# A nanobody against the strand surface of a Butyrivibrio sporulation protein

The binder covers a surface of the Butyrivibrio sporulation protein built mainly from β-strands and their adjoining loops, where aliphatic and aromatic side chains lie among charged ones. Structures and outcomes alike are computed, not measured: each change in binding reflects how a prediction rates that variant's interface.

Target sequence: MKEFSPIITIHGNKELYIENFKKIYELRNELVKIMTDESIVNIKGNNLYVEYMNDSDIKIIGNLSEVKLSEV

Starting nanobody: EVQLQASGGGLVQAGGSLRLSCAASRSISSALSSGWYRQAPGKQRELVASIFSNGGLFYPDSVKGRFAISRDNAENTVYLQMNSLKPEDTAVYYCNTVYPGEGPFWGQGTQVTVSS

Computed backbone of the complex, before any changes:
Amino acid sequence: MKEFSPIITIHGNKELYIENFKKIYELRNELVKIMTDESIVNIKGNNLYVEYMNDSDIKIIGNLSEVKLSEV
Amino acid sequence: EVQLQASGGGLVQAGGSLRLSCAASRSISSALSSGWYRQAPGKQRELVASIFSNGGLFYPDSVKGRFAISRDNAENTVYLQMNSLKPEDTAVYYCNTVYPGEGPFWGQGTQVTVSS
Repeated sequence: MKEFSPIITIHGNKELYIENFKKIYELRNELVKIMTDESIVNIKGNNLYVEYMNDSDIKIIGNLSEVKLSEV
Repeated sequence: EVQLQASGGGLVQAGGSLRLSCAASRSISSALSSGWYRQAPGKQRELVASIFSNGGLFYPDSVKGRFAISRDNAENTVYLQMNSLKPEDTAVYYCNTVYPGEGPFWGQGTQVTVSS
């Protein structure tokens, strides 16, 4: 099975969308950590919430202050 | 593996109320969040309510003031109280839970139909 690369889209400092995520490590109003095949997406801010989610895609909304990609 | 059982859907007239329940086979007190989503035909599954482990709540504007999410950790059950229902609320409603280091778990949908 061929895995698809994750796609991360950021709109301003308000929305962050991840395609092809694998796991969720943290999901708090100030901190979200989402694992993909290539990196852990570390999202800091305030009022962070999931606007929608399915088995592979997730959209975070709120006030984004930092987005950091760290090694898996 | 987590089993989620959503129930409480049905047919209701506009202006009416319904209460949905989502019973989980694993402790919801250890979840990062629990939520309710809905999907109408031809549309993507969208969030209607979420409750975080710290008790924080979120609602999109389309349902704010009309829907209320709650949980009972002792019964491992998440609820959605839906008031002032409108025809545009018609959809299949799904509950989910998110646990640390795992992907989301989804329940089977329960149909909500709001007639005018």

Residues are numbered sequentially along each chain, without an antibody numbering scheme, and all mutations are in the binder. Each variant is made from the current lead, initially the starting nanobody, and compared with it.

In the starting model, binder G101 and E102 form backbone hydrogen bonds with target I24, which also meets binder L32 and V98. In CDR2, F52 rests on target L27, N29 and Y49, and F58 on target Y49 and I61. Binder Y37, P104 and W106 gather around target M53.

## CDR1 and CDR3 around target I24

The first variant combines L32→A, P100→M and E102→D, and the calculation disfavors it. In the current lead, CDR1 residue L32 lies against target I24, E26 and L27, while CDR3 residue P100 only grazes target I24 and Y25, and E102 bonds through its backbone. The variant has no reliable placement on the target. Loss of the leucine's nonpolar surface is a plausible cause, but the three mutations cannot be separated.

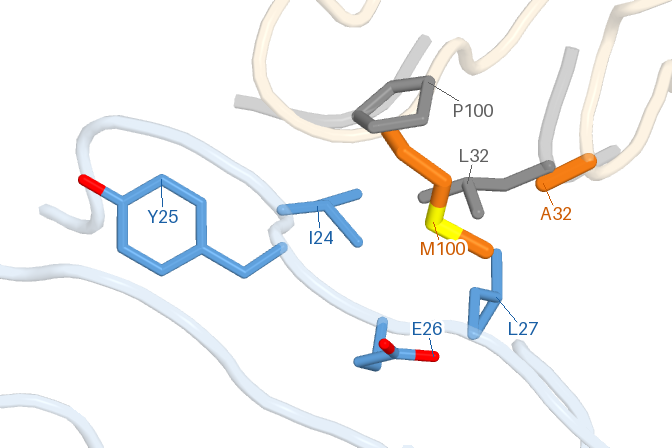
L32→A and P100→M beside target I24, Y25, E26 and L27, with old side chains gray, new ones orange and target residues blue. The close-ups each come from a single predicted structure, whose polar contacts are dashed; some don't hold up in repeat predictions, and the text doesn't count them.

L32→W with P104→V is also disfavored. Binder P104, in CDR3, normally sits against target F21 and M53, but the prediction cannot settle on a binding mode for this variant. Tryptophan may be too large for the leucine's site, or valine may fail to hold the loop shape that proline imposes.

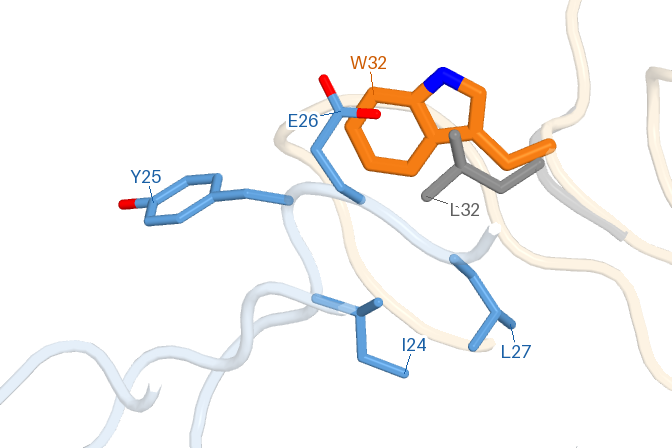
L32→W near target I24, Y25, E26 and L27, with the variant superimposed on the earlier design's pose.

Together, L57→N, E102→Y and G103→T leave the calculation essentially indifferent, and they are not kept. Binder position 57 loses a marginal contact with target Y49, and position 103 still skims target K22. Y102 brushes target K23 and I24 without the former backbone hydrogen bond, which suggests that this bond is dispensable.

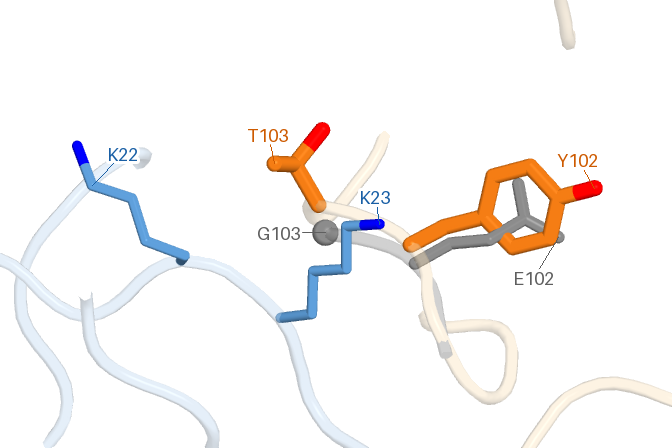
E102→Y and G103→T with target K22 and K23.

The single mutation V98→A is disfavored by the calculation. This CDR3 valine contacts target I24, and with alanine the complex is no longer modelled with confidence. Removing two methyl groups probably leaves too little side chain to reach the isoleucine.

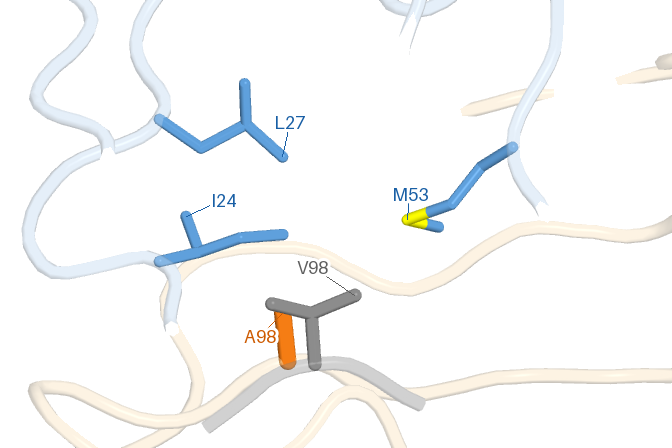
V98→A with target I24, L27 and M53.

The calculation likewise disfavors P100→F paired with P104→L, so the starting nanobody remains the current lead. Both CDR3 prolines are replaced, one loosely adjoining target Y25 and the other seated on target F21 and M53. No dependable new contacts can be read, although a more flexible loop could contribute.

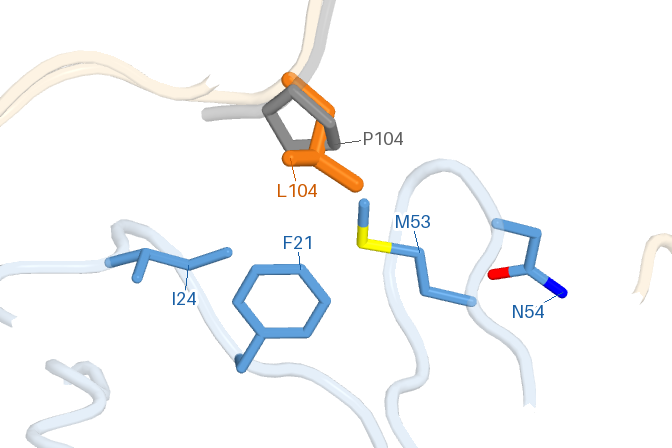
P104→L among target F21, I24, M53 and N54.

## The target surface around L27 and Y49

A variant carrying F52→T, V98→I and P100→R is strongly favored and becomes the current lead. Where proline hardly reached the target, R100 lies along target Y25, hydrogen bonds to its backbone and forms a salt bridge with target E26. I98 contacts target M53 as well as I24. T52 gives up the phenylalanine's packing and retains only a light touch on target L27, while binder L47 loses its packing against target E51. Arginine suits an aromatic ring next to an acid, offering a long stem to one and a positive charge to the other, but its share of the gain is not isolated.

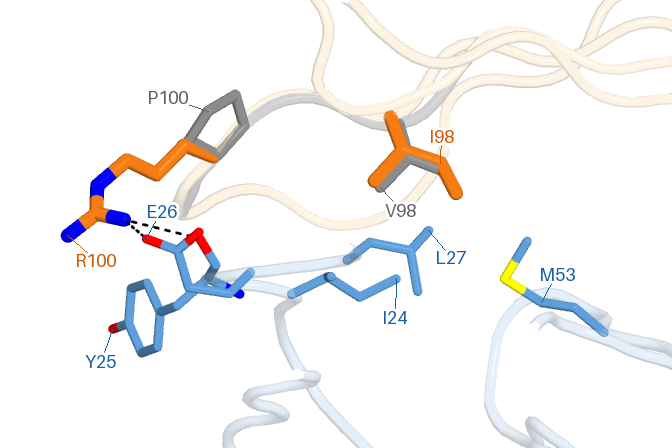
V98→I and P100→R with target I24, Y25, E26, L27 and M53.

S33→Y, in CDR1, is favored by the calculation and carried forward. Serine scarcely reaches target L27, whereas tyrosine spans target L27, V50 and M53, so the gain likely comes from covering this nonpolar patch with a ring. The surrounding interface also adjusts. Binder L32, L47 and F58 pick up target Y25, E51 and I61, respectively, while binder Y37 leaves target V50 and M53 and binder Q44 leaves target Y52.

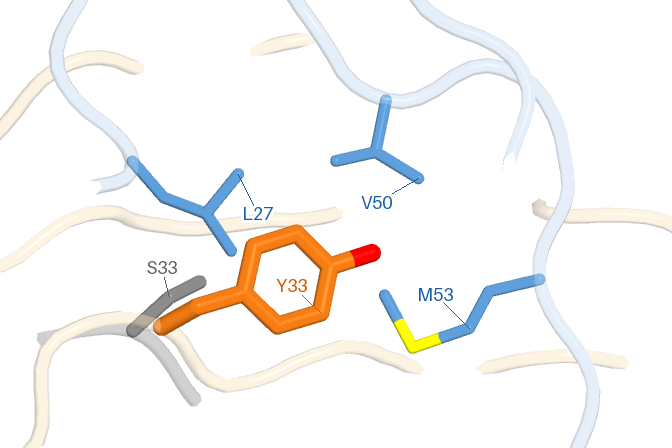
S33→Y with target L27, V50 and M53.

The calculation strongly disfavors the combination of L57→F, F58→L and Y99→E. Binder L58 keeps target Y49 but no longer reaches I61, and positions 57 and 99 stay peripheral. Elsewhere, binder L32 loses target Y25, and binder E102 gains a backbone hydrogen bond to target I24. The missing ring at position 58 may matter, as may the negative charge added near an already acidic surface.

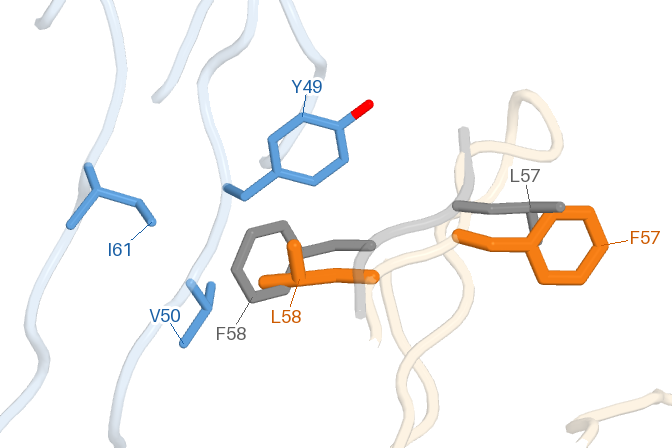
F58→L and L57→F with target Y49, V50 and I61.

N54→D, together with the reversion I98→V, is favored, and both mutations enter the current lead. In CDR2, N54 only skirts target N29 and E30, whereas D54 lies against target R28 and hydrogen bonds to the backbone of target N29. A carboxylate is a good acceptor and should be comfortable near arginine, although no salt bridge is modelled. Valine keeps the isoleucine's contacts with target I24 and M53. The contacts therefore point to aspartate, without excluding a better fit for valine.

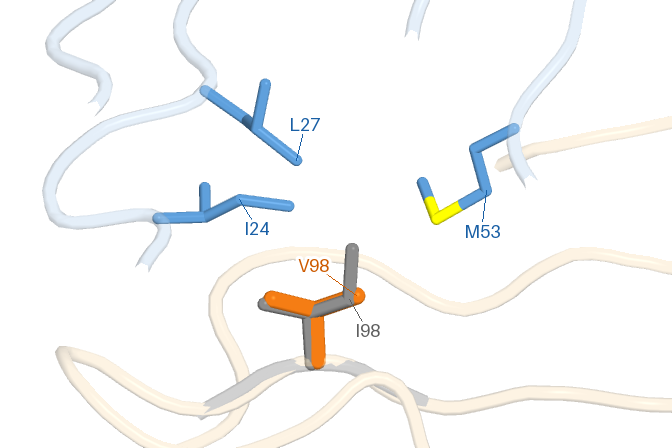
I98→V with target I24, L27 and M53.

With Y33→K and D54→S, the next variant is strongly disfavored. It removes the ring covering target L27, V50 and M53 along with the carboxylate beside target R28 and N29, and its position on the target becomes uncertain. Burying a lysine on a nonpolar patch would be costly, and serine may be too short to replace aspartate.

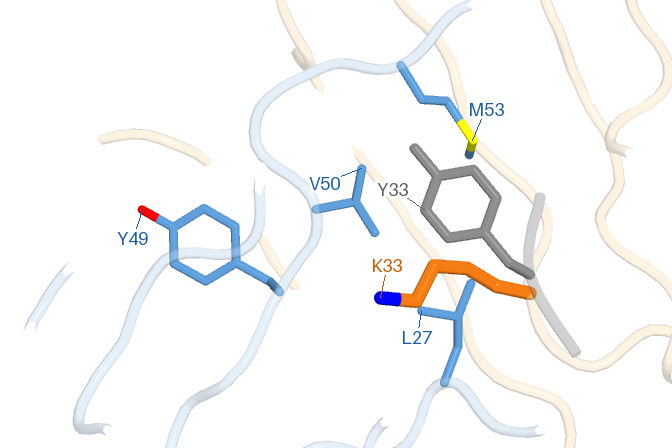
Y33→K with target L27, Y49, V50 and M53.

## Binder loops across target Y25, I61 and M53

L32→Y alone is strongly disfavored by the calculation. In the current lead, the leucine touches target I24, Y25 and E26; tyrosine keeps the latter two and loses I24. A branched aliphatic side chain seems to fit here better than a broad ring, consistent with the earlier tryptophan variant, while the alanine variant hints that some bulk is needed.

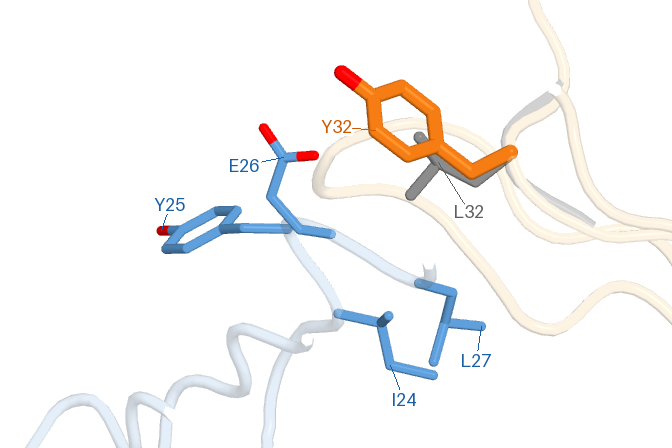
L32→Y with target I24, Y25, E26 and L27.

Combining F58→Y, Y99→I and R100→L gives another heavily disfavored variant. Y58 preserves the contacts with target Y49 and I61, and I99 remains at the fringe of target I24. L100 still meets target Y25 but can supply neither the hydrogen bond to its backbone nor the salt bridge to target E26, a residue that binder L32 also loses. The arginine's polar interactions are the most evident loss, though the other mutations may contribute.

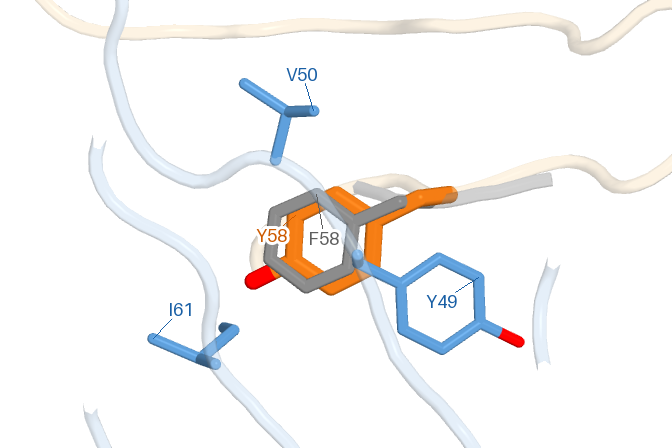
F58→Y with target Y49, V50 and I61.

The calculation strongly disfavors P104→N on its own. Asparagine stays in contact with target M53 but loses target F21. Proline probably offers both a nonpolar ring for the phenylalanine and a restrained backbone for CDR3. That the valine and leucine variants were also disfavored suggests hydrophobicity alone is insufficient, although each carried a second mutation.

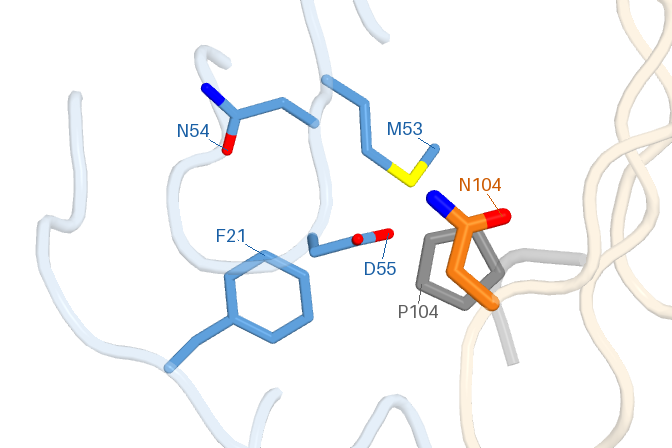
P104→N with target F21, M53, N54 and D55.

L32→Y, D54→M and Y99→G are strongly disfavored as a set. The model yields no trustworthy arrangement to compare with the current lead, where L32 contacts target I24 through E26 and D54 adjoins target R28 and N29. L32→Y is already damaging alone. Methionine would also forfeit the aspartate's hydrogen bond, and glycine may loosen CDR3.

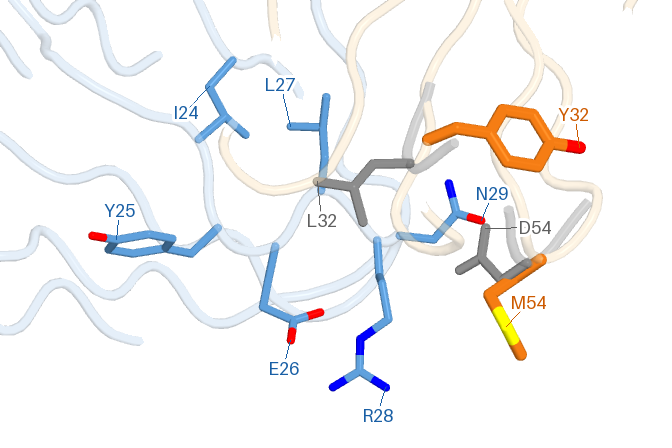
L32→Y and D54→M along target residues I24 through N29.

L57→T makes no appreciable difference to the calculation, and the current lead is retained. Both side chains make only glancing contact with target Y49, as expected of a tolerant position at the edge of the interface.

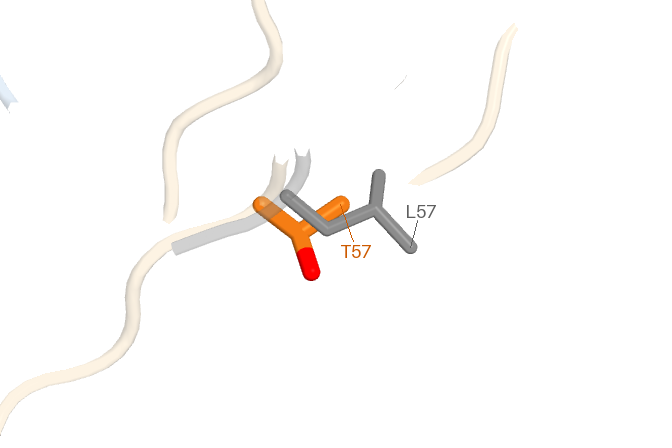
L57→T, with no target residue close enough to be drawn.

V98→T is disfavored by the calculation. Threonine has nearly the shape of valine and still contacts target I24, but both it and binder W106 lose target M53. Exchanging a methyl for a hydroxyl presumably places a polar group where the target offers a nonpolar surface.

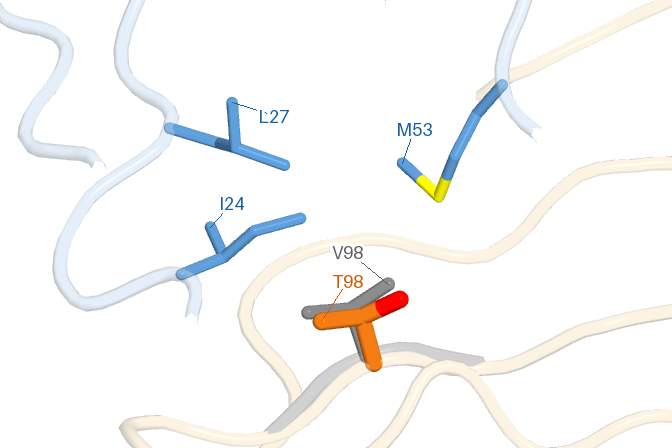
V98→T with target I24, L27 and M53.

## The interface as a whole

The best design overall is the variant produced by N54→D and I98→V. It differs from the starting nanobody by S33→Y, F52→T, N54→D and P100→R, with position 98 back at valine. The calculation strongly favors it over the start and models its interface with confidence.

Final nanobody: EVQLQASGGGLVQAGGSLRLSCAASRSISSALYSGWYRQAPGKQRELVASITSDGGLFYPDSVKGRFAISRDNAENTVYLQMNSLKPEDTAVYYCNTVYRGEGPFWGQGTQVTVSS

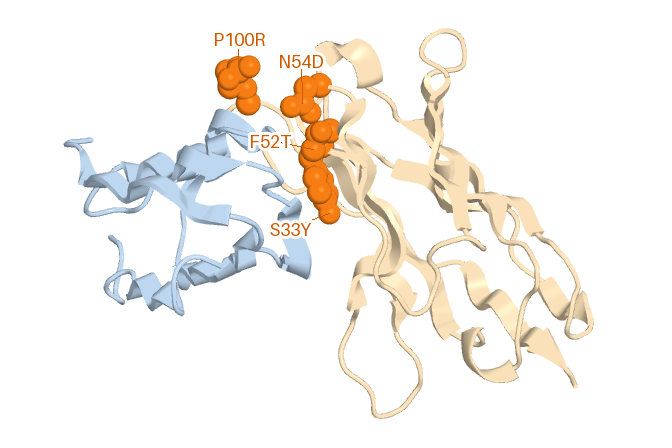
The whole final complex, with the target pale blue, the binder pale orange and side chains that differ from the start as orange spheres.

The predictions favor a binder that covers the target's nonpolar residues with closely matched side chains. These are leucine at binder position 32 and valine or isoleucine at 98 against target I24, tyrosine at 33 across target L27, V50 and M53, and proline at 104 against target F21 and M53. Phenylalanine at 58 spans target Y49 and I61, though it is never varied alone.

Around this core, the favored designs place arginine at 100 against target Y25 and E26, and aspartate at 54 beside target R28 and N29; both preferences are inferred from combined mutations. Binder G101 bonds to the backbone of target I24, and framework residues L47 and W106 engage target E51, M53 and D55, but no variant tests these three positions.

Binder position 57 appears tolerant, as do 102 and 103 in the starting background, and the large ring at 52 can be given up in combination with other mutations. The predictions argue against an aromatic ring at 32, a very small or polar residue at 98, and replacing proline at 104. With less certainty, they also disfavor lysine at 33 and the loss of the charged side chains at 54 and 100.